User: An aspartate in a loop of YneA, the cell division suppressor from Priestia megaterium, faces arginines from both chains of an antibody Fv.

The target is: MQQFLHSMKHYAIFFAVIAALTYVLTLVLGADKVDLDKYSTVTITKGDTLWELSNKYHNHHHLTTNEFVKWVEDVNDLNSDTAQSLSPGDKLYIPVLKKELHNQVAIEQ

The starting antibody is: VH: QVQLVQSGAEVKKPGASVKVSCKASGYTSTYYGVHWVRQAPGQGLEWMGRINPLINNKKYAPRLQDRVTMTRDTSTSTVYMELSSLRSEDTAVYYCARRDGKKFAYWGQGTTVTVSS VL: DVVMTQSPLSLPVTLGQPASISCKSSQSLLNIHGINKLNWFQQRPGQSPRRLIYEASNRGSGVPDRFSGSGSGTDFTLKISRVEAEDVGVYYCMQDFASPRTFGQGTRLEIK

The two are predicted to dock like this:
Amino acid sequence: MQQFLHSMKHYAIFFAVIAALTYVLTLVLGADKVDLDKYSTVTITKGDTLWELSNKYHNHHHLTTNEFVKWVEDVNDLNSDTAQSLSPGDKLYIPVLKKELHNQVAIEQ
Amino acid sequence: QVQLVQSGAEVKKPGASVKVSCKASGYTSTYYGVHWVRQAPGQGLEWMGRINPLINNKKYAPRLQDRVTMTRDTSTSTVYMELSSLRSEDTAVYYCARRDGKKFAYWGQGTTVTVSS
Amino acid sequence: DVVMTQSPLSLPVTLGQPASISCKSSQSLLNIHGINKLNWFQQRPGQSPRRLIYEASNRGSGVPDRFSGSGSGTDFTLKISRVEAEDVGVYYCMQDFASPRTFGQGTRLEIK
Repeated sequence: MQQFLHSMKHYAIFFAVIAALTYVLTLVLGADKVDLDKYSTVTITKGDTLWELSNKYHNHHHLTTNEFVKWVEDVNDLNSDTAQSLSPGDKLYIPVLKKELHNQVAIEQ
Repeated sequence: QVQLVQSGAEVKKPGASVKVSCKASGYTSTYYGVHWVRQAPGQGLEWMGRINPLINNKKYAPRLQDRVTMTRDTSTSTVYMELSSLRSEDTAVYYCARRDGKKFAYWGQGTTVTVSS
Repeated sequence: DVVMTQSPLSLPVTLGQPASISCKSSQSLLNIHGINKLNWFQQRPGQSPRRLIYEASNRGSGVPDRFSGSGSGTDFTLKISRVEAEDVGVYYCMQDFASPRTFGQGTRLEIK
């Protein structure tokens, strides 16, 4: 009984590790391409920063502020110098699924 | 596979305008910006600007911003670059380029624009 | 504008031997995320440019592993471990840190 349960524990751990490795590999293989149709856009107003956008939508994404900013810069072809990336009226993709925004952003309006 | 197909070669006189098209074929759900780069004969590459065709967000090189206009037609997956007040030094091959993810980058075949009297 | 300076401008290489191309920028290309915003492009005779390297050291899709990029800040290097006949062309670095994006002058690689 004890030896059987110990063996089952090892098999369960082994399959959990395989599942985790498979999941990580799936993320790595897909990480270089983003399907932008799924993601929301925002229109920039005067004084907006990417940091403020990260905070505004923090309940709708699982990224750190730095990850959010990097994603927006990368996806929207923004340059890394600080002064010139955002103009009022510009639309940007943000790492917030449209599905998440539809369900929750109505409260913020 | 995404392919970028550009419009054909053009010959223009000084003072005229030229409008070059760049049409994407294949799957295009990744709406990254389309960049325009030109290359004068025997010269290097010059970045002209970019347009994101879905959201119509644009950025032009300051040296050209008075004369360049980039537009799009989302129904045909086509972007356009128009350069006005042409000069002989605008004679070049004009390329469009886009990425699809970090690793993938696609270039059009190039459009030769010749500006001569 | 950020000035990109390549050396050499002409690079004759014996087939099968290594090649190395330098690119220097007038300012650091290292952003706040620790990423060098430097790309390398190859243009074969009569063809459109092709991106070889992005973010200083990452190979683009379909780029052979004989191509490698290195460097940080202002000094960058493209290496080809063993030059093949298909590698003939002009190589450009481009900075993607500041607007406008700017290219180096190009390095013409030839088989001697």

How are substitutions judged?

Expert: Each candidate is compared with the template, the best design so far, and replaces it only by scoring above it. All structures and binding outcomes here are computed, not measured. Numbering is sequential along each chain, not by an antibody scheme, and that aspartate is target D77. Antibody residues are marked heavy or light.

User: What do heavy T28S and N52L do together?

Expert: Heavy T28 has no lasting contact, and heavy N52 grazes target Y93. The candidate scores slightly above the start and becomes the template. Heavy L52 rests against target N76, while heavy S28 stays free. That packing may help, but neither substitution is tested alone.

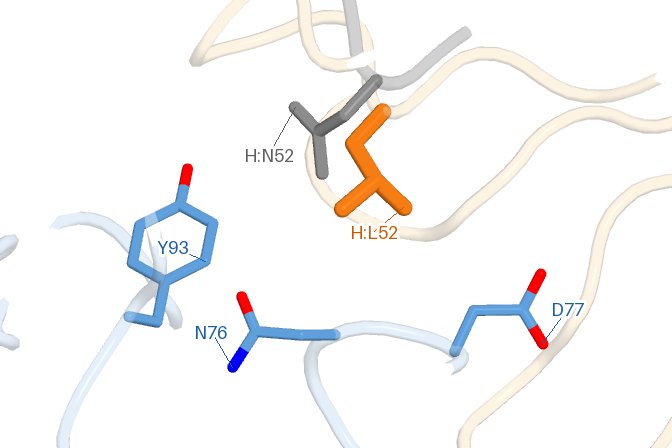
Heavy N52L, with the old side chain gray, the new one orange, and target N76, D77 and Y93 blue. The close-ups each come from a single predicted structure, whose polar contacts are dashed; only those that persist from model to model count as bonds in the text.

User: And heavy L54W?

Expert: The leucine lies against target Y93. With tryptophan, the antibody is predicted to bind more weakly. The ring hardly reaches Y93, suggesting that its bulk fits poorly.

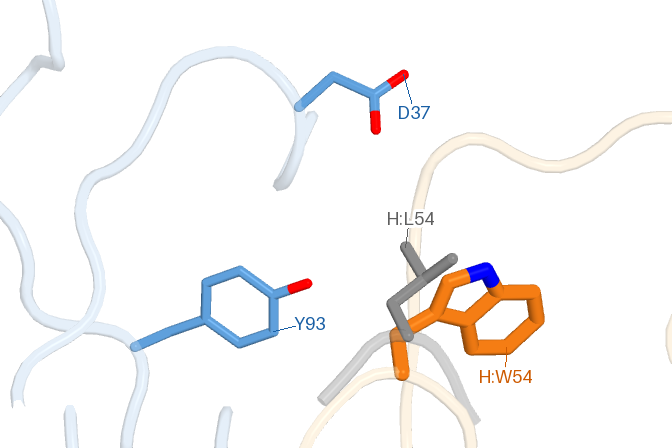
Heavy L54W with target D37 and Y93.

User: What about heavy R50N?

Expert: The arginine forms a salt bridge with target D77 and a hydrogen bond to the target N76 backbone. This candidate scores below the template. Asparagine only brushes D77, and a short, neutral side chain probably cannot replace the charge pairing.

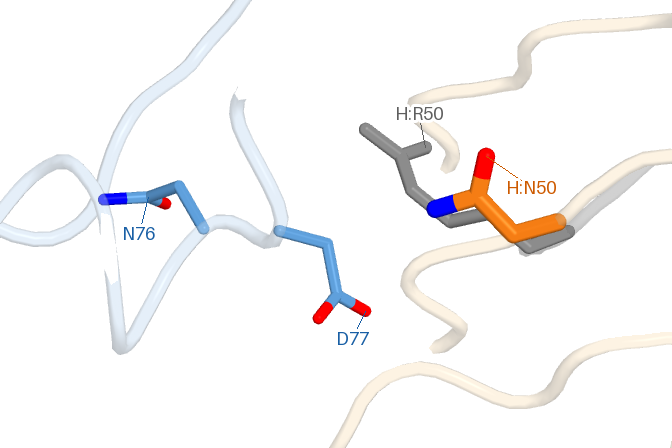
Heavy R50N with target N76 and D77.

User: How does heavy D100E fare?

Expert: The aspartate packs and pairs charges with target K33. Predicted binding is about the same. Glutamate merely skims target D32 and K33, but new backbone hydrogen bonds from heavy G101 and K102 may compensate.

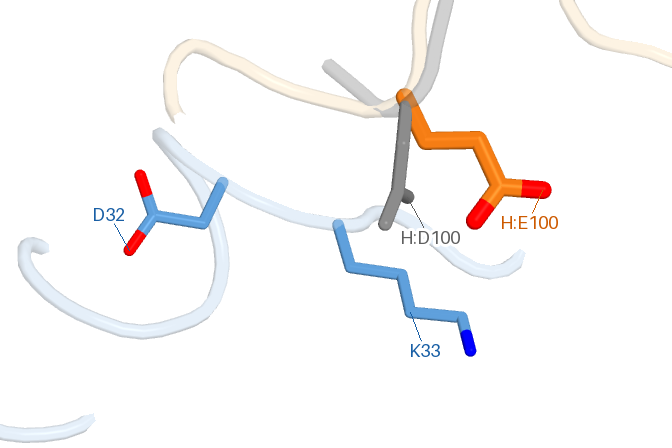
Heavy D100E beside target D32 and K33.

User: And light H33F with light A98S?

Expert: The histidine touches target K70 and hydrogen-bonds to target E73, while the alanine grazes target N79 and D81. Together the substitutions score level with the template, so neither is kept. Phenylalanine lies against target N66, V69 and K70, and serine bonds to D81. These gains may offset the lost E73 bond, though the separate effects are unknown.

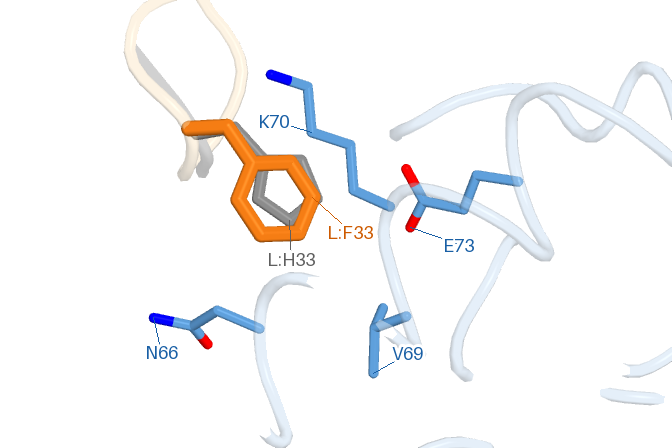
Light H33F with target N66, V69, K70 and E73.

User: What happens with light I35W?

Expert: The isoleucine rests on target K70. Weaker binding is predicted. Tryptophan still meets K70, but contacts shift across the heavy chain, so accommodating it may disturb the overall fit.

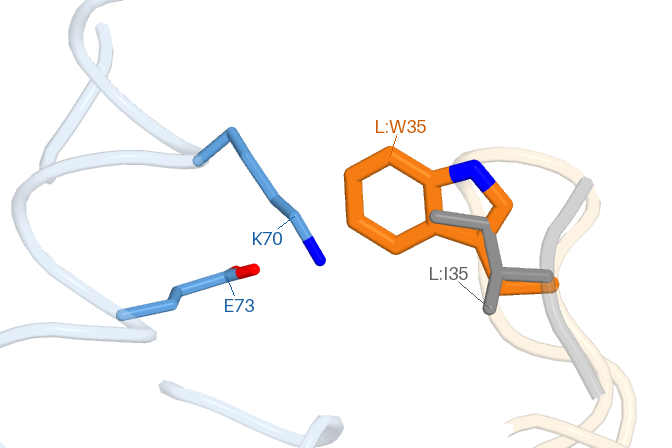
Light I35W near target K70 and E73, with the old binder laid onto the new pose.

User: What about heavy L54N?

Expert: The leucine's partner is target Y93. This candidate scores about even with the template. Asparagine also lies against Y93, so the contact apparently needs no hydrophobic side chain.

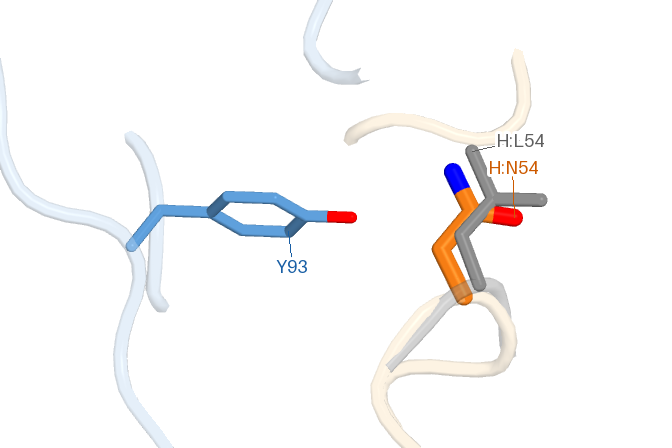
Heavy L54N beside target Y93.

User: And light S99H?

Expert: The serine's backbone hydrogen-bonds to target D81. Predicted binding hardly moves. Histidine only brushes target N79 and D81, suggesting that the bond is dispensable or offset elsewhere.

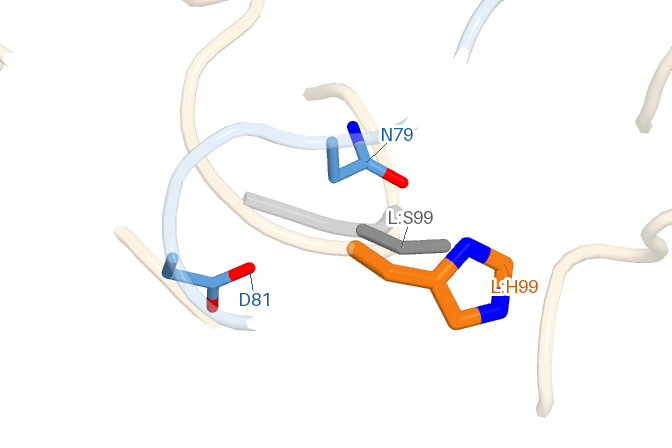
Light S99H with target N79 and D81.

User: How does light I35Y compare?

Expert: It replaces the isoleucine on target K70, and the candidate scores below the template. Tyrosine keeps that contact, while heavy Y32 loses hydrogen bonds to the target backbone. As with tryptophan, a large ring seems to unsettle distant contacts.

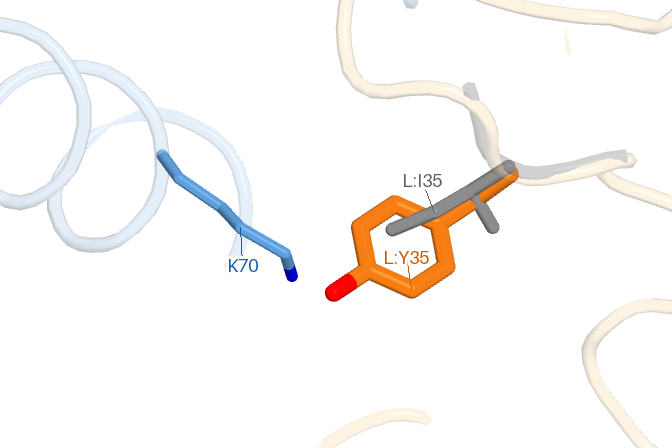
Light I35Y beside target K70.

User: What does light R101K do?

Expert: The arginine makes a salt bridge to target D77 and a hydrogen bond to target N79. The prediction is essentially unchanged. Lysine retains only the salt bridge, which suggests that charge is the more important feature.

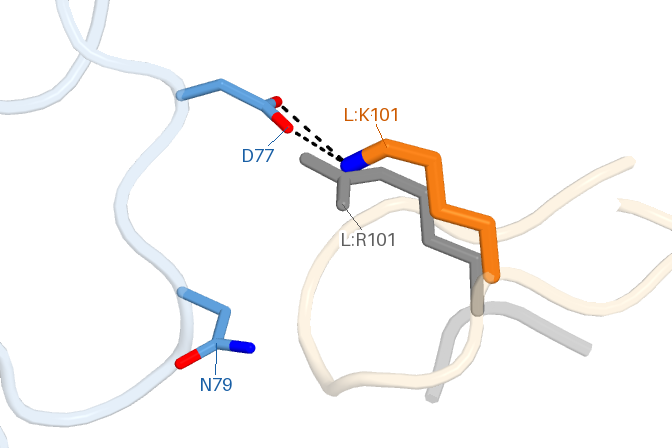
Light R101K with target D77 and N79.

User: And heavy Y32R?

Expert: The tyrosine bonds to the backbone of target D32 and V34 and lies against target K33 and V34. The candidate roughly ties with the template. Arginine keeps the D32 bond and touches D32 and K33. New hydrogen bonds elsewhere may make up for losing V34.

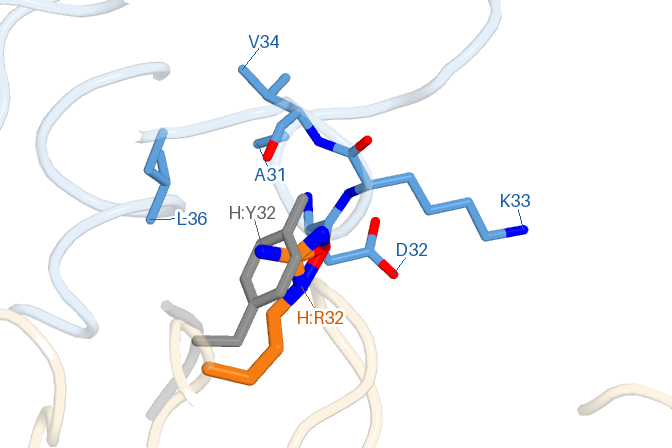
Heavy Y32R with target A31, D32, K33, V34 and L36.

User: What about heavy G33A?

Expert: In the template, this glycine has no stable target contact. The candidate is predicted to bind slightly more tightly and becomes the template. Alanine sits against target D77, its methyl group probably filling a small gap.

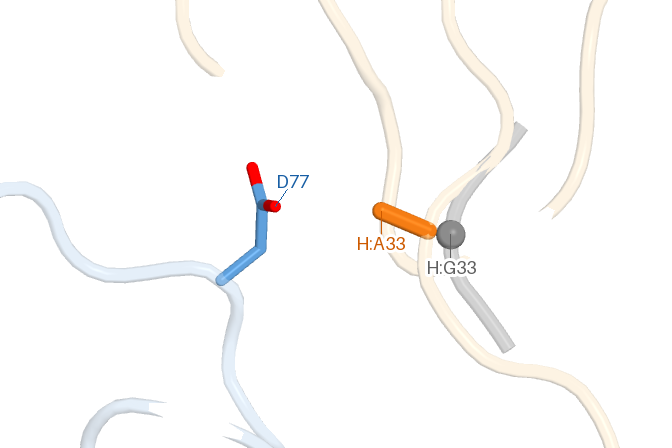
Heavy G33A beside target D77.

User: How does heavy L54D fare?

Expert: The leucine now only skims target L36, D37 and Y93. This candidate scores above the template, and the substitution is carried forward. Aspartate itself scarcely reaches L36 and Y93, so its own contacts do not explain the gain. Elsewhere, heavy T30 and Y31 gain hydrogen bonds to target D32. Since asparagine makes no difference and tryptophan scores lower on the earlier template, a small, charged residue may help indirectly.

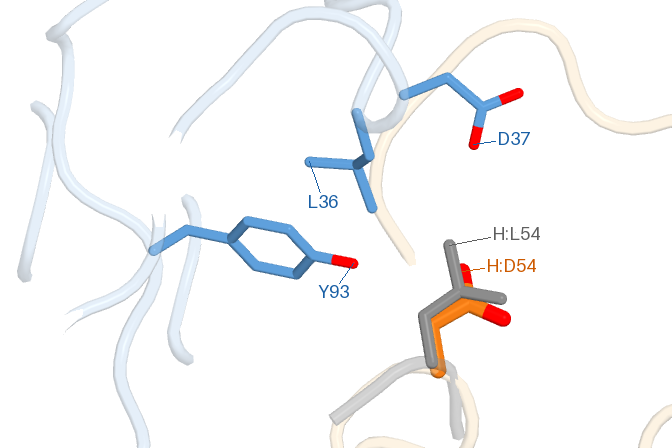
Heavy L54D with target L36, D37 and Y93.

User: And light R101L?

Expert: The arginine pairs with target D77. With leucine, the antibody is predicted to bind more weakly. The salt bridge disappears, leaving a faint contact with target N79. Because lysine is tolerated, losing the positive charge is the likely cause.

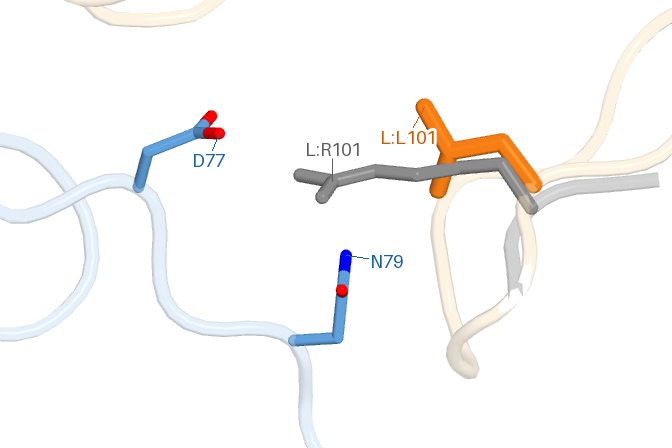
Light R101L with target D77 and N79.

User: What happens with light S99A?

Expert: The serine bonds through its backbone to target D81. The candidate scores on a par with the template. Alanine loses that bond and grazes target N79 and Q84. As with histidine, this suggests an undemanding position.

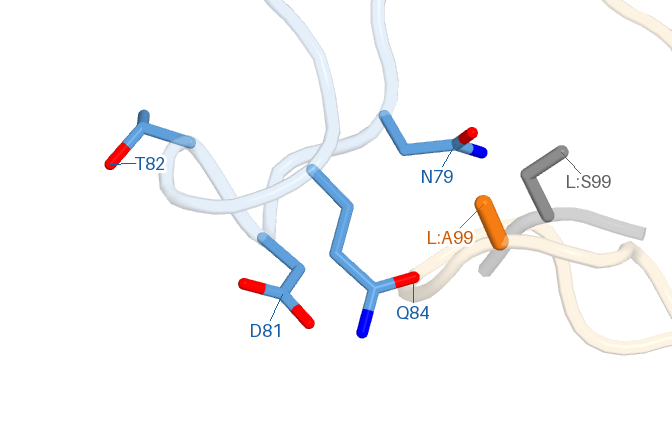
Light S99A with target N79, D81, T82 and Q84.

User: What about heavy T30R?

Expert: The threonine hydrogen-bonds to the backbone of target D32 and V34 and rests against target K33. This candidate scores below the template. Arginine forms a salt bridge with target D37 instead, and heavy Y31 also shifts to D37. The new pairing probably cannot repay the loss of close backbone contacts.

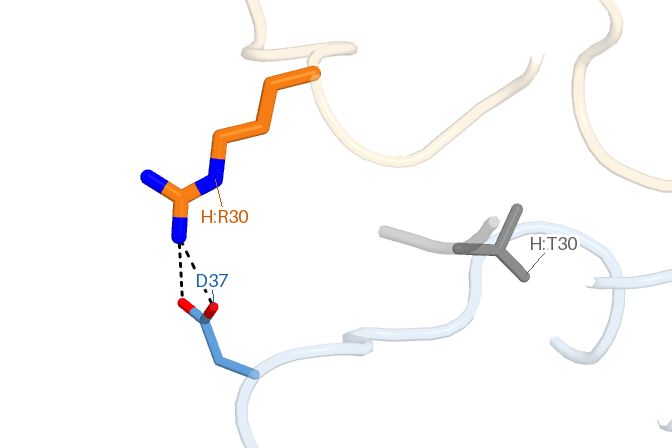
Heavy T30R near target D37, with the old binder laid onto the new pose.

User: Which design comes out best?

Expert: The one carrying heavy T28S, G33A, N52L and L54D, with the light chain unchanged. It is predicted to bind far more tightly than the start, and its interface is modelled with confidence.

Its sequence is: VH: QVQLVQSGAEVKKPGASVKVSCKASGYSSTYYAVHWVRQAPGQGLEWMGRILPDINNKKYAPRLQDRVTMTRDTSTSTVYMELSSLRSEDTAVYYCARRDGKKFAYWGQGTTVTVSS VL: DVVMTQSPLSLPVTLGQPASISCKSSQSLLNIHGINKLNWFQQRPGQSPRRLIYEASNRGSGVPDRFSGSGSGTDFTLKISRVEAEDVGVYYCMQDFASPRTFGQGTRLEIK

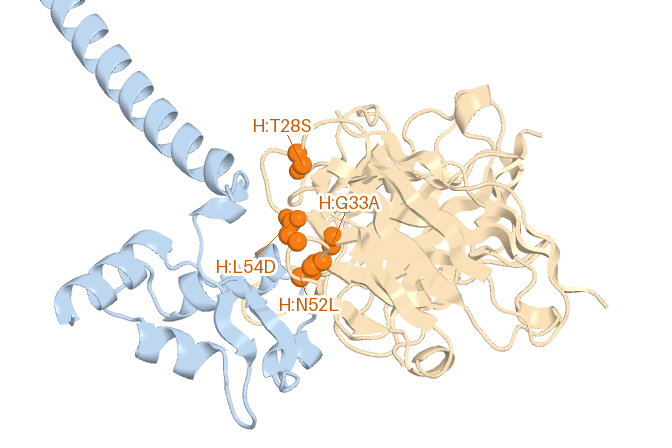
The whole final complex, with the target pale blue, the binder pale orange, and side chains that differ from the start as orange spheres.

User: What does this target want from a binder?

Expert: The predictions favor positive charge around target D77, supplied by heavy R50, heavy R99 and light R101, where lysine also serves. They slightly favor nonpolar packing close by: alanine at heavy 33 against D77 and, less certainly, leucine at heavy 52 against target N76.

Along target D32 to V34, they favor the close hydrogen bonding of threonine at heavy 30, with heavy Y31 packing alongside. At heavy 54, aspartate does best despite little direct contact. Heavy I55 against target K91 to Y93, heavy K59 and K102 paired with target D90 and D74, and light F97 on target S80 also support the modelled interface, though no substitution tests them.

The predictions argue against uncharged replacements at heavy 50 or light 101, arginine at heavy 30, tryptophan at heavy 54, and large aromatic rings at light 35.